# Substitutions in an antibody Fv against a Leptospirillum ferredoxin

The target is a putative ferredoxin from Leptospirillum: MFSQPSWKFHLFFCTGNKCLGKGSEDLKLLAQNKLSQTTHAGDLLITKSGCLDLCDYGPIALLYPEGKWFSSMDEKSTSAMIDQILTGQDVLPRNIIYQIPGKDGLNKNGV

The starting Fv, numbered sequentially along each chain, is: VH: QVQLVQSGAEVKKPGASVKVSCKAFGYTSEYVIMHWVRQAPGQGLEWVGWIFLEYGFPNYAQKFQGRVTMTRDTSISTAYMELSRLRSDDTAVYYCARRKLIKTYLEIWGQGTMVTVSS VL: DIQMTQSPSSVSASVGDRVTIACRASESVDDVLNWYQQRPGKAPQLLIYAADTLQSGVPSRFSGSGSGTDFTLTINSLQPEDFATYYCQQNLGSGLTFGGGTKLEIK

Predicted complex (target, then binder):
């Protein structure tokens, strides 16, 4: 029987080869271990992804539901990201390279 | 400068276990991975596994899964590798080697610990 | 796991010679390829990382090249201290792997 997950956020780390070579899987490891030591481990799912086509700007992370794409991730920003997500703060505003517009982007294509 | 000093040589019988220690001296970064690598006499380097020292999370090479346990005691800056159900082909020098998180290379190596398994 | 194949397994050379050692990965590791030197009776030491970047303190007679699957370590003008075993290593997969080693001996 399906039991609904408690997740409120979904964080992805790109592990395409260029991101892997810049340490993206180690950053996922850091994020997962830091999350597991909190009382909020059920609020955030962390997943590795394949190549996201932005690996030159890597390591790349994605945060949903906001649709934010983060570039140039490192140990310090990864640790801060977890804290900011779980406390409802603006997440790494200086690392944002893109935010997917969703349905609002479809209206712009109709111009 | 970080230095890694390992425990002394061990002689064991088949079926026994061995626990090798690796103590770090000097300053260290917040996030480091300790690897264990072994080398049988006259042979090449073989990866055994790693442990994320900050959180104690290990990852073992498939060949050693079920026989190896990696732990650490952060209060004394020491990592441990325990290999159980020893057999003669476990005779090797066992090295600890550390890297910073996100770096792919093993920058600092311990001096090695000879483990001899003989009847 | 990504398999690493080194060639040759051994090479005899004289002081002053130029030596080239090859390393091939079973799948692309981009430029994430490291080289280690192991002198007899000693622990390995990092020599080159990221395929072509010399570790601090490594003499300029050492150089690395390659990307993807094919990599080369070159030693120009061999010195007596260079007679050692050399290993390539990758760390992109789920596990870390080393090449089989290349032993450099005095001719």
């Amino acid at each position: 029987m399906f039991s609904q997950p408690s997740w409120k956020f979904h964080l992805f780390f790109c592990t395409g080869n260029k991101c892997l070579g810049k340490g993206s899987e180690d950053l996922k490891l850091l994020a997962q271990n830091k999350l597991s030591q909190t009382t909020h481990a059920g609020d955030l799912l962390i997943t590795k992804s394949g190549c996201l086509d932005l690996c030159d700007y890597g390591p790349i992370a994605l945060l949903y539901p906001e649709g934010k794409w983060f570039s140039s991730m490192d140990e310090k920003s990864t640790s801060a990201m977890i804290d900011q997500i779980l406390t409802g703060q603006d997440v790494l505003p200086r690392n944002i390279i893109y935010q997917i517009p969703g349905k609002d982007g479809l209206n712009k294509n109709g111009v | 400068q970080v230095q890694l000093v390992q425990s002394g040589a061990e002689v064991k019988k088949p079926g026994a276990s061995v626990k090798v220690s690796c103590k770090a001296f000097g300053y260290t970064s917040e996030y480091v991975i300790m690897h264990w690598v072994r080398q049988a006499p006259g042979q090449g380097l073989e990866w055994v596994g790693w442990i994320f020292l900050e959180y104690g999370f290990p990852n073992y090479a498939q060949k050693f899964q079920g026989r190896v346990t990696m732990t650490r005691d952060t209060s004394i800056s020491t990592a441990y590798m325990e290999l159980s159900r020893l057999r003669s082909d476990d005779t090797a020098v066992y090295y600890c080697a550390r890297r910073k998180l996100i770096k792919t290379y093993l920058e600092i190596w311990g001096q090695g610990t000879m483990v001899t398994v003989s009847s | 796991d990504i398999q690493m194949t080194q060639s040759p397994s051994s090479v005899s050379a004289s002081v002053g010679d130029r030596v080239t050692i090859a390393c091939r990965a079973s799948e692309s590791v981009d430029d994430v390829l490291n080289w280690y030197q192991q002198r007899p009776g000693k622990a390995p030491q990092l020599l080159i990382y990221a395929a072509d970047t010399l570790q601090s303190g490594v003499p300029s007679r050492f150089s690395g090249s390659g990307s993807g699957t094919d990599f080369t370590l070159t030693i120009n003008s061999l010195q007596p201290e260079d007679f050692a075993t050399y290993y390539c290593q990758q760390n992109l997969g789920s596990g870390l792997t080393f090449g089989g080693g290349t032993k450099l001996e005095i001719k």

Every structure and outcome described here is a computed prediction, and none is a laboratory measurement.

## Heavy I102M

Heavy Ile102, in CDR-H3, rests against target Gly23, Leu27 and Glu75, and its backbone hydrogen-bonds to target Asp26. For the I102M mutant, predicted affinity falls relative to the starting design, which remains the running best.

Methionine keeps most of these contacts but leaves target Glu75 for Lys22, Pro59 and Asp74. Among other shifts, heavy Tyr31 loses target Leu30 and heavy Phe52 loses target Leu29, suggesting that the longer side chain changes how the Fv sits.

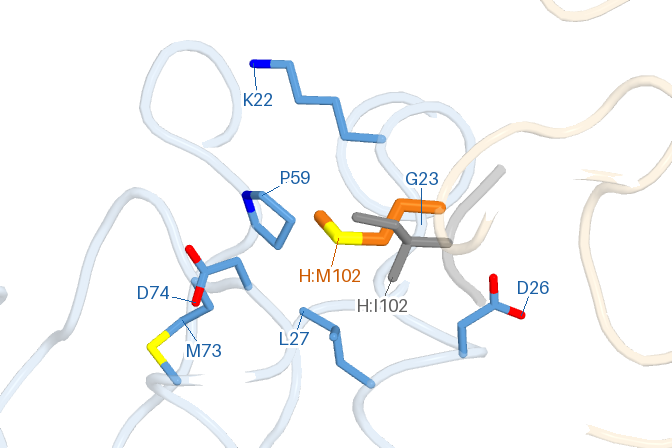
Heavy I102M is shown with the old side chain in gray, the new one in orange and target residues, including Gly23, Asp26 and Leu27, in blue. Only one of the repeated predictions is pictured each time, with dashes for its possible hydrogen bonds; the text goes by what most predictions agree on, which may be fewer bonds.

## Heavy F52Q + light V32H

Heavy Phe52, in CDR-H2, covers target Leu29 and Leu30, while light Val32, in CDR-L1, touches target Gly21. When F52Q + V32H is introduced into the running best, predicted binding declines sharply.

The mutant cannot be placed reliably on the target. A polar amide is probably a poor partner for two leucines, and histidine may crowd the glycine, but the effects cannot be separated.

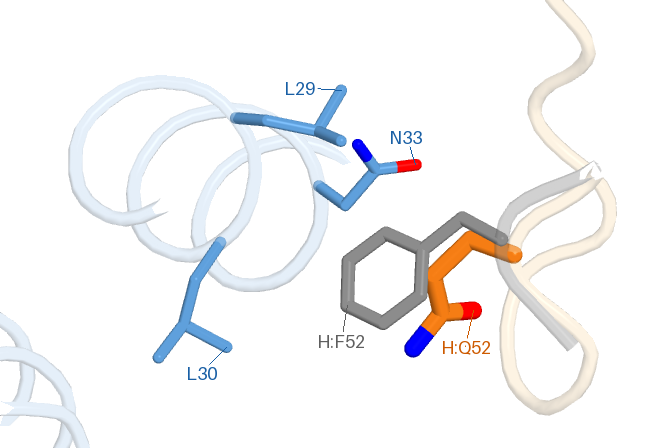
Heavy F52Q is laid onto the earlier design's pose beside target Leu29, Leu30 and Asn33.

## Heavy T104N

Heavy Thr104, in CDR-H3, only grazes target Gly21. The T104N substitution weakens predicted affinity for the target.

Asparagine forms a hydrogen bond to the backbone of that glycine, but the backbone bond from heavy Ile102 to target Asp26 disappears. The loop seems to trade a valuable interaction for a lesser one, so an added hydrogen bond need not be a net gain.

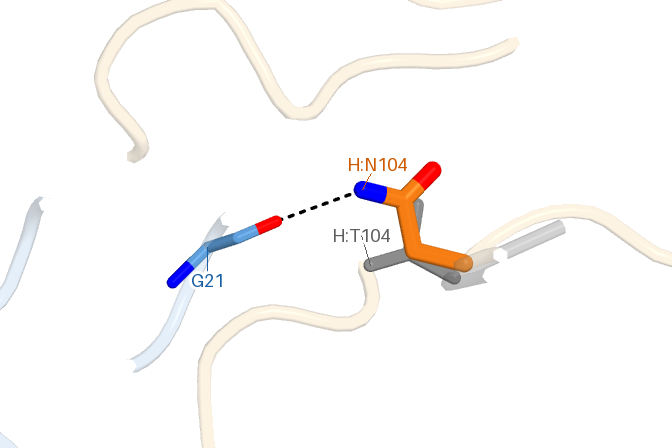
Heavy T104N is shown beside target Gly21.

## Heavy R99Q + I102A

Heavy Arg99, in CDR-H3, forms a salt bridge with target Asp26, close to where heavy Ile102 meets target Gly23, Leu27 and Glu75. For R99Q + I102A, the computed verdict is a large loss.

No dependable binding arrangement emerges. Glutamine removes the positive charge facing the aspartate, and alanine removes most of a nonpolar side chain; either or both could be responsible.

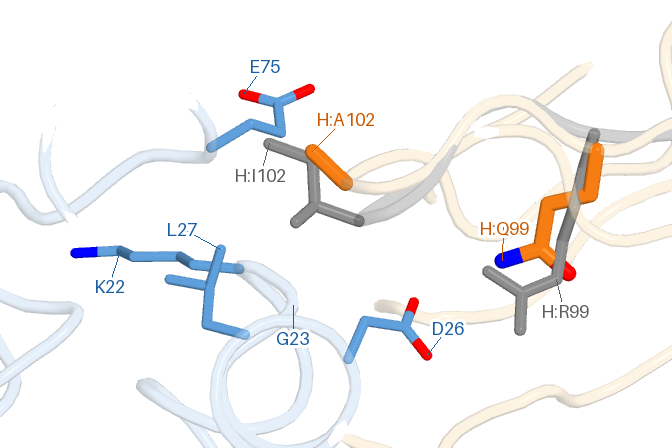
Heavy R99Q + I102A is laid onto the earlier design's pose near target Gly23, Asp26, Leu27 and Glu75.

## Heavy F52I

This substitution replaces the ring of heavy Phe52, which lies on target Leu29 and Leu30, with a branched aliphatic group. For the F52I mutant, predicted affinity falls far below that of the running best.

The position of the Fv becomes uncertain. Since isoleucine is also nonpolar, hydrophobicity alone appears insufficient here: the leucines probably need the reach and broad face of the ring.

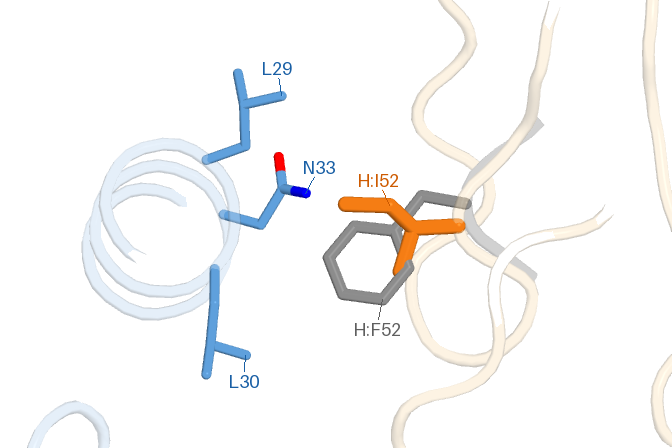
Heavy F52I is shown with target Leu29, Leu30 and Asn33.

## Heavy E107D

Heavy Glu107 lies in CDR-H3 and has no persistent contact with the target. When E107D is introduced, predicted binding improves, and this mutant becomes the running best on which subsequent mutants are built.

Aspartate, with the same charge and one methylene fewer, also stays clear of the target. Light Leu92 gains target Asn17, while heavy Leu101 loses target Glu75 and light Val32 loses target Gly21. These shifts do not clearly explain the gain, which may reflect an indirect effect on loop shape.

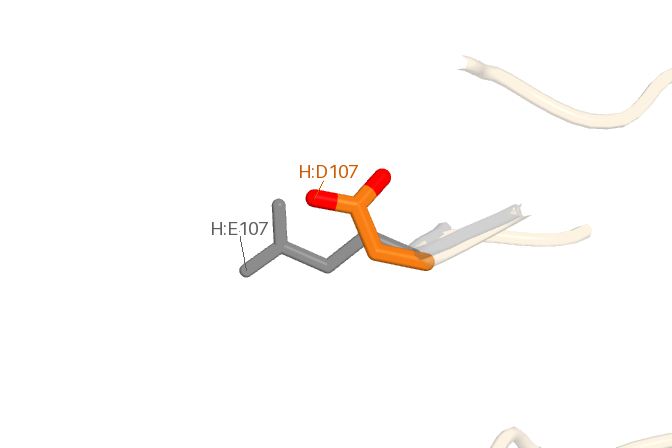
Heavy E107D is shown with no target residue close enough to be drawn.

## Heavy I102Y

In the running best, heavy Ile102 sits against target Gly23 and Leu27 and retains its backbone bond to target Asp26. The I102Y substitution greatly weakens predicted affinity.

The complex has no well-defined geometry. A tyrosine ring may be too bulky for this close approach to the target helix, which would agree with the setback from the longer methionine.

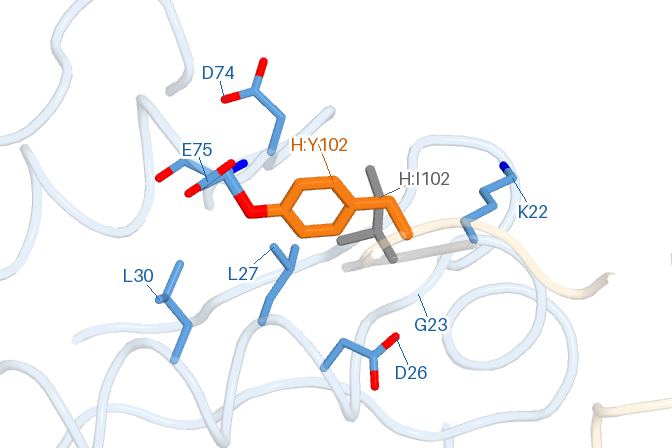
Heavy I102Y is shown among target residues including Gly23, Asp26, Leu27 and Glu75.

## Heavy R99K + L101R

Heavy Arg99 pairs with target Asp26, and nearby heavy Leu101 leans on target Asp26 and Leu30. The computed verdict on R99K + L101R is a large loss.

The mutant's placement is too uncertain to assign contacts. Lysine shortens the aspartate's partner, while the new arginine puts a charge against a leucine. Both are plausible liabilities, but this pair does not distinguish them.

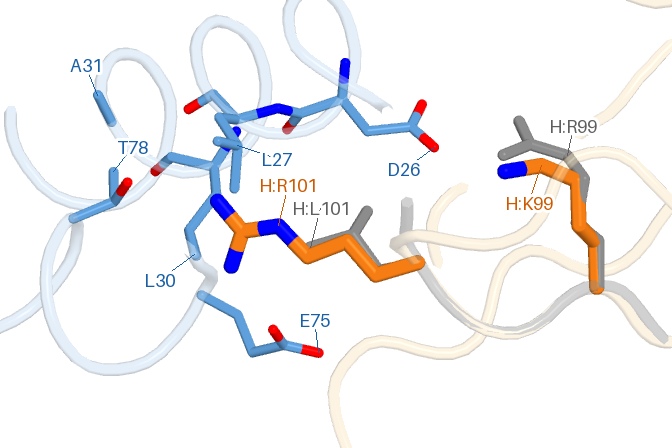
Heavy R99K + L101R is laid onto the earlier design's pose near target Asp26, Leu27, Leu30 and Glu75.

## Heavy R99K

Here heavy Arg99, the salt-bridge partner of target Asp26, changes alone. For the R99K mutant, predicted affinity falls steeply relative to the running best.

Lysine still makes the salt bridge, and only the contact between light Leu92 and target Asn17 is lost, which hardly explains so large a drop. Arginine's flat guanidinium group may fix the geometry in a way that a single amino group cannot. Conserving the charge is evidently not enough.

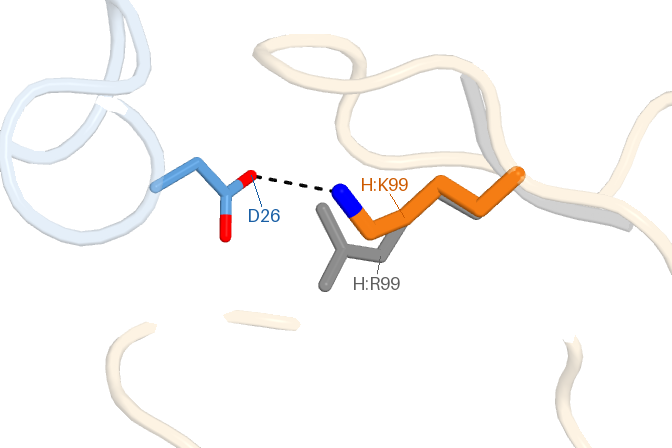
Heavy R99K is shown opposite target Asp26.

## Heavy Y55D + light D30G

Heavy Tyr55, in CDR-H2, lies along target Asn33, Lys34 and Gln37, and light Asp30, in CDR-L1, touches target Asn17. When Y55D + D30G enters the running best, predicted binding declines severely.

No reliable pose is obtained. Aspartate probably cannot span the helical surface covered by tyrosine, even with a lysine nearby to attract it, and glycine removes a side chain and may loosen its loop. Neither substitution can be blamed individually.

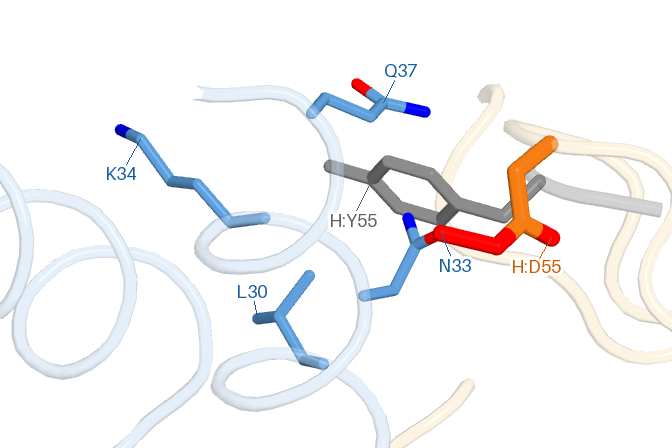
Heavy Y55D is shown with target Leu30, Asn33, Lys34 and Gln37.

## Heavy L53I + I102M

Heavy Leu53, in CDR-H2, makes no consistent target contact, whereas heavy Ile102 engages target Gly23, Asp26 and Leu27. Together, L53I + I102M greatly weaken predicted affinity.

Heavy Ile53 remains uninvolved, and the methionine keeps its predecessor's contacts while extending to target Asp74. As with I102M alone, heavy Tyr31 loses target Leu30 and heavy Phe52 loses target Leu29. The recurrence suggests that methionine disturbs the packing over these leucines, although the share due to L53I is unknown.

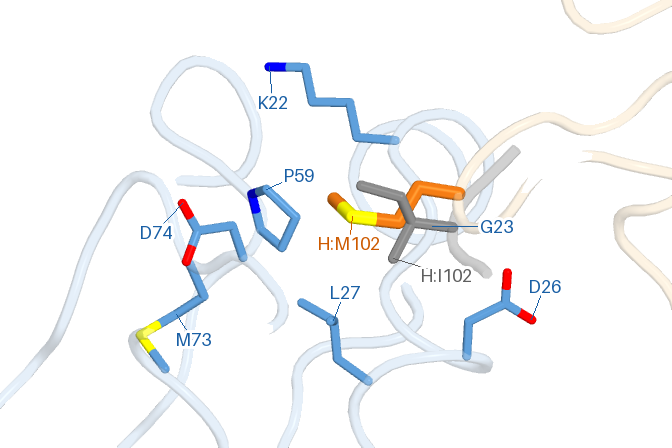
Heavy I102M is shown among target residues including Gly23, Asp26, Leu27 and Asp74.

## Heavy L101F

Heavy Leu101, which fits against target Asp26 and Leu30, is exchanged for a larger nonpolar residue. For L101F, the computed verdict is a large loss.

The Fv finds no convincing position on the target. The rigid ring may exceed the space available and push CDR-H3 away from the aspartate that the neighboring loop residues engage.

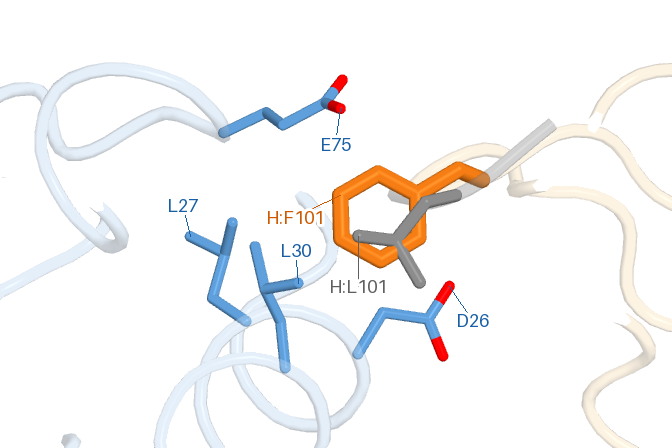
Heavy L101F is shown with target Asp26, Leu27, Leu30 and Glu75.

## Heavy F57E

Heavy Phe57, in CDR-H2, contacts target Leu29. For the F57E mutant, predicted affinity stays about level, and the running best is unchanged.

Glutamate still touches the leucine and adds a hydrogen bond to target Asn33. The ring thus seems dispensable, perhaps because the new bond offsets the lost nonpolar surface or the cost of bringing a charge to the interface.

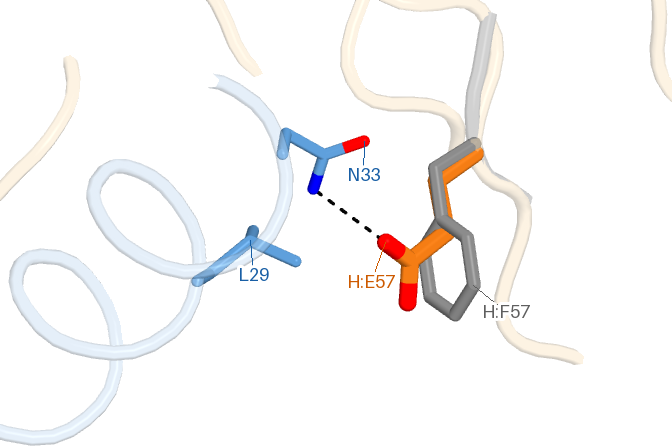
Heavy F57E is shown beside target Leu29 and Asn33.

## Heavy Y31M + K103R

Heavy Tyr31, in CDR-H1, spans target Leu30 and Glu75, while heavy Lys103, in CDR-H3, only brushes target Asp26. When Y31M + K103R is introduced, predicted binding declines sharply.

Methionine keeps the leucine contact but not the glutamate, and arginine remains as marginal as lysine. Heavy Leu101 regains target Glu75, and heavy Phe52 loses a contact with target Asn33 present in the running best. Removal of the tyrosine ring is a plausible cause, but no mutant isolates it.

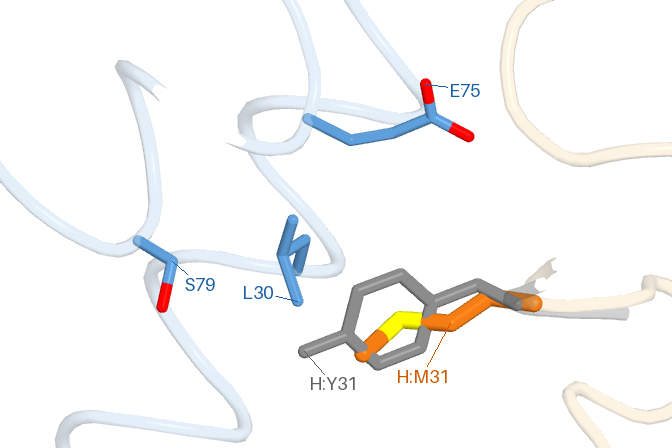
Heavy Y31M is shown with target Leu30, Glu75 and Ser79.

## Heavy F57Q + light G95P

Heavy Phe57 rests on target Leu29, and light Gly95, in CDR-L3, has no lasting target contact. The F57Q + G95P pair improves predicted affinity and is carried into the running best.

Glutamine leaves the leucine to lie against target Asn33 and hydrogen-bond with it, while heavy Phe52 gives up its contact with that asparagine. Light Pro95 makes no steady contact. A neutral amide may supply the bond without glutamate's charge, and proline may stiffen CDR-L3, but the gain can be credited only to the pair.

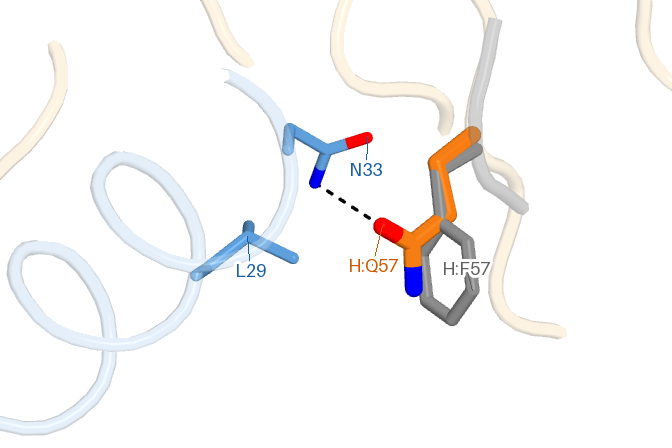
Heavy F57Q is shown beside target Leu29 and Asn33.

## Heavy F57Q + heavy E107D + light G95P

The best design overall combines these three substitutions. Its interface is modeled with confidence, and its predicted binding is far better than that of the starting Fv.

Its sequence is: VH: QVQLVQSGAEVKKPGASVKVSCKAFGYTSEYVIMHWVRQAPGQGLEWVGWIFLEYGQPNYAQKFQGRVTMTRDTSISTAYMELSRLRSDDTAVYYCARRKLIKTYLDIWGQGTMVTVSS VL: DIQMTQSPSSVSASVGDRVTIACRASESVDDVLNWYQQRPGKAPQLLIYAADTLQSGVPSRFSGSGSGTDFTLTINSLQPEDFATYYCQQNLGSPLTFGGGTKLEIK

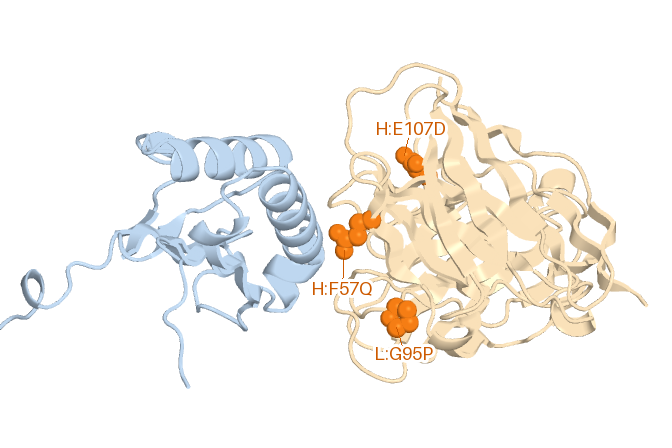
The whole final complex is shown with the target in pale blue, the binder in pale orange and the side chains that differ from the start as orange spheres.

The predictions favor a binder whose heavy chain grips the helical target surface from Asp26 to Gln37. Around target Asp26, they favor arginine at heavy 99 for the salt bridge, medium-sized aliphatic residues at heavy Leu101 and Ile102, and an intact backbone hydrogen bond from the latter. Aromatic heavy Tyr31, Trp50, Phe52 and Tyr55 cover target Leu29, Leu30 and the helix beyond, although only heavy Phe52 is tested alone. Heavy 57 accepts a polar partner for target Asn33, and light Leu92 adds contact with target Asn17 and Leu20. Away from direct contact, the predictions favor heavy Asp107 and, in company with heavy Gln57, light Pro95.

They disfavor lysine at heavy 99, longer or aromatic side chains at heavy 101 and 102, removal of the ring at heavy 52, and new contacts gained at the expense of those with target Asp26, Leu29 and Leu30.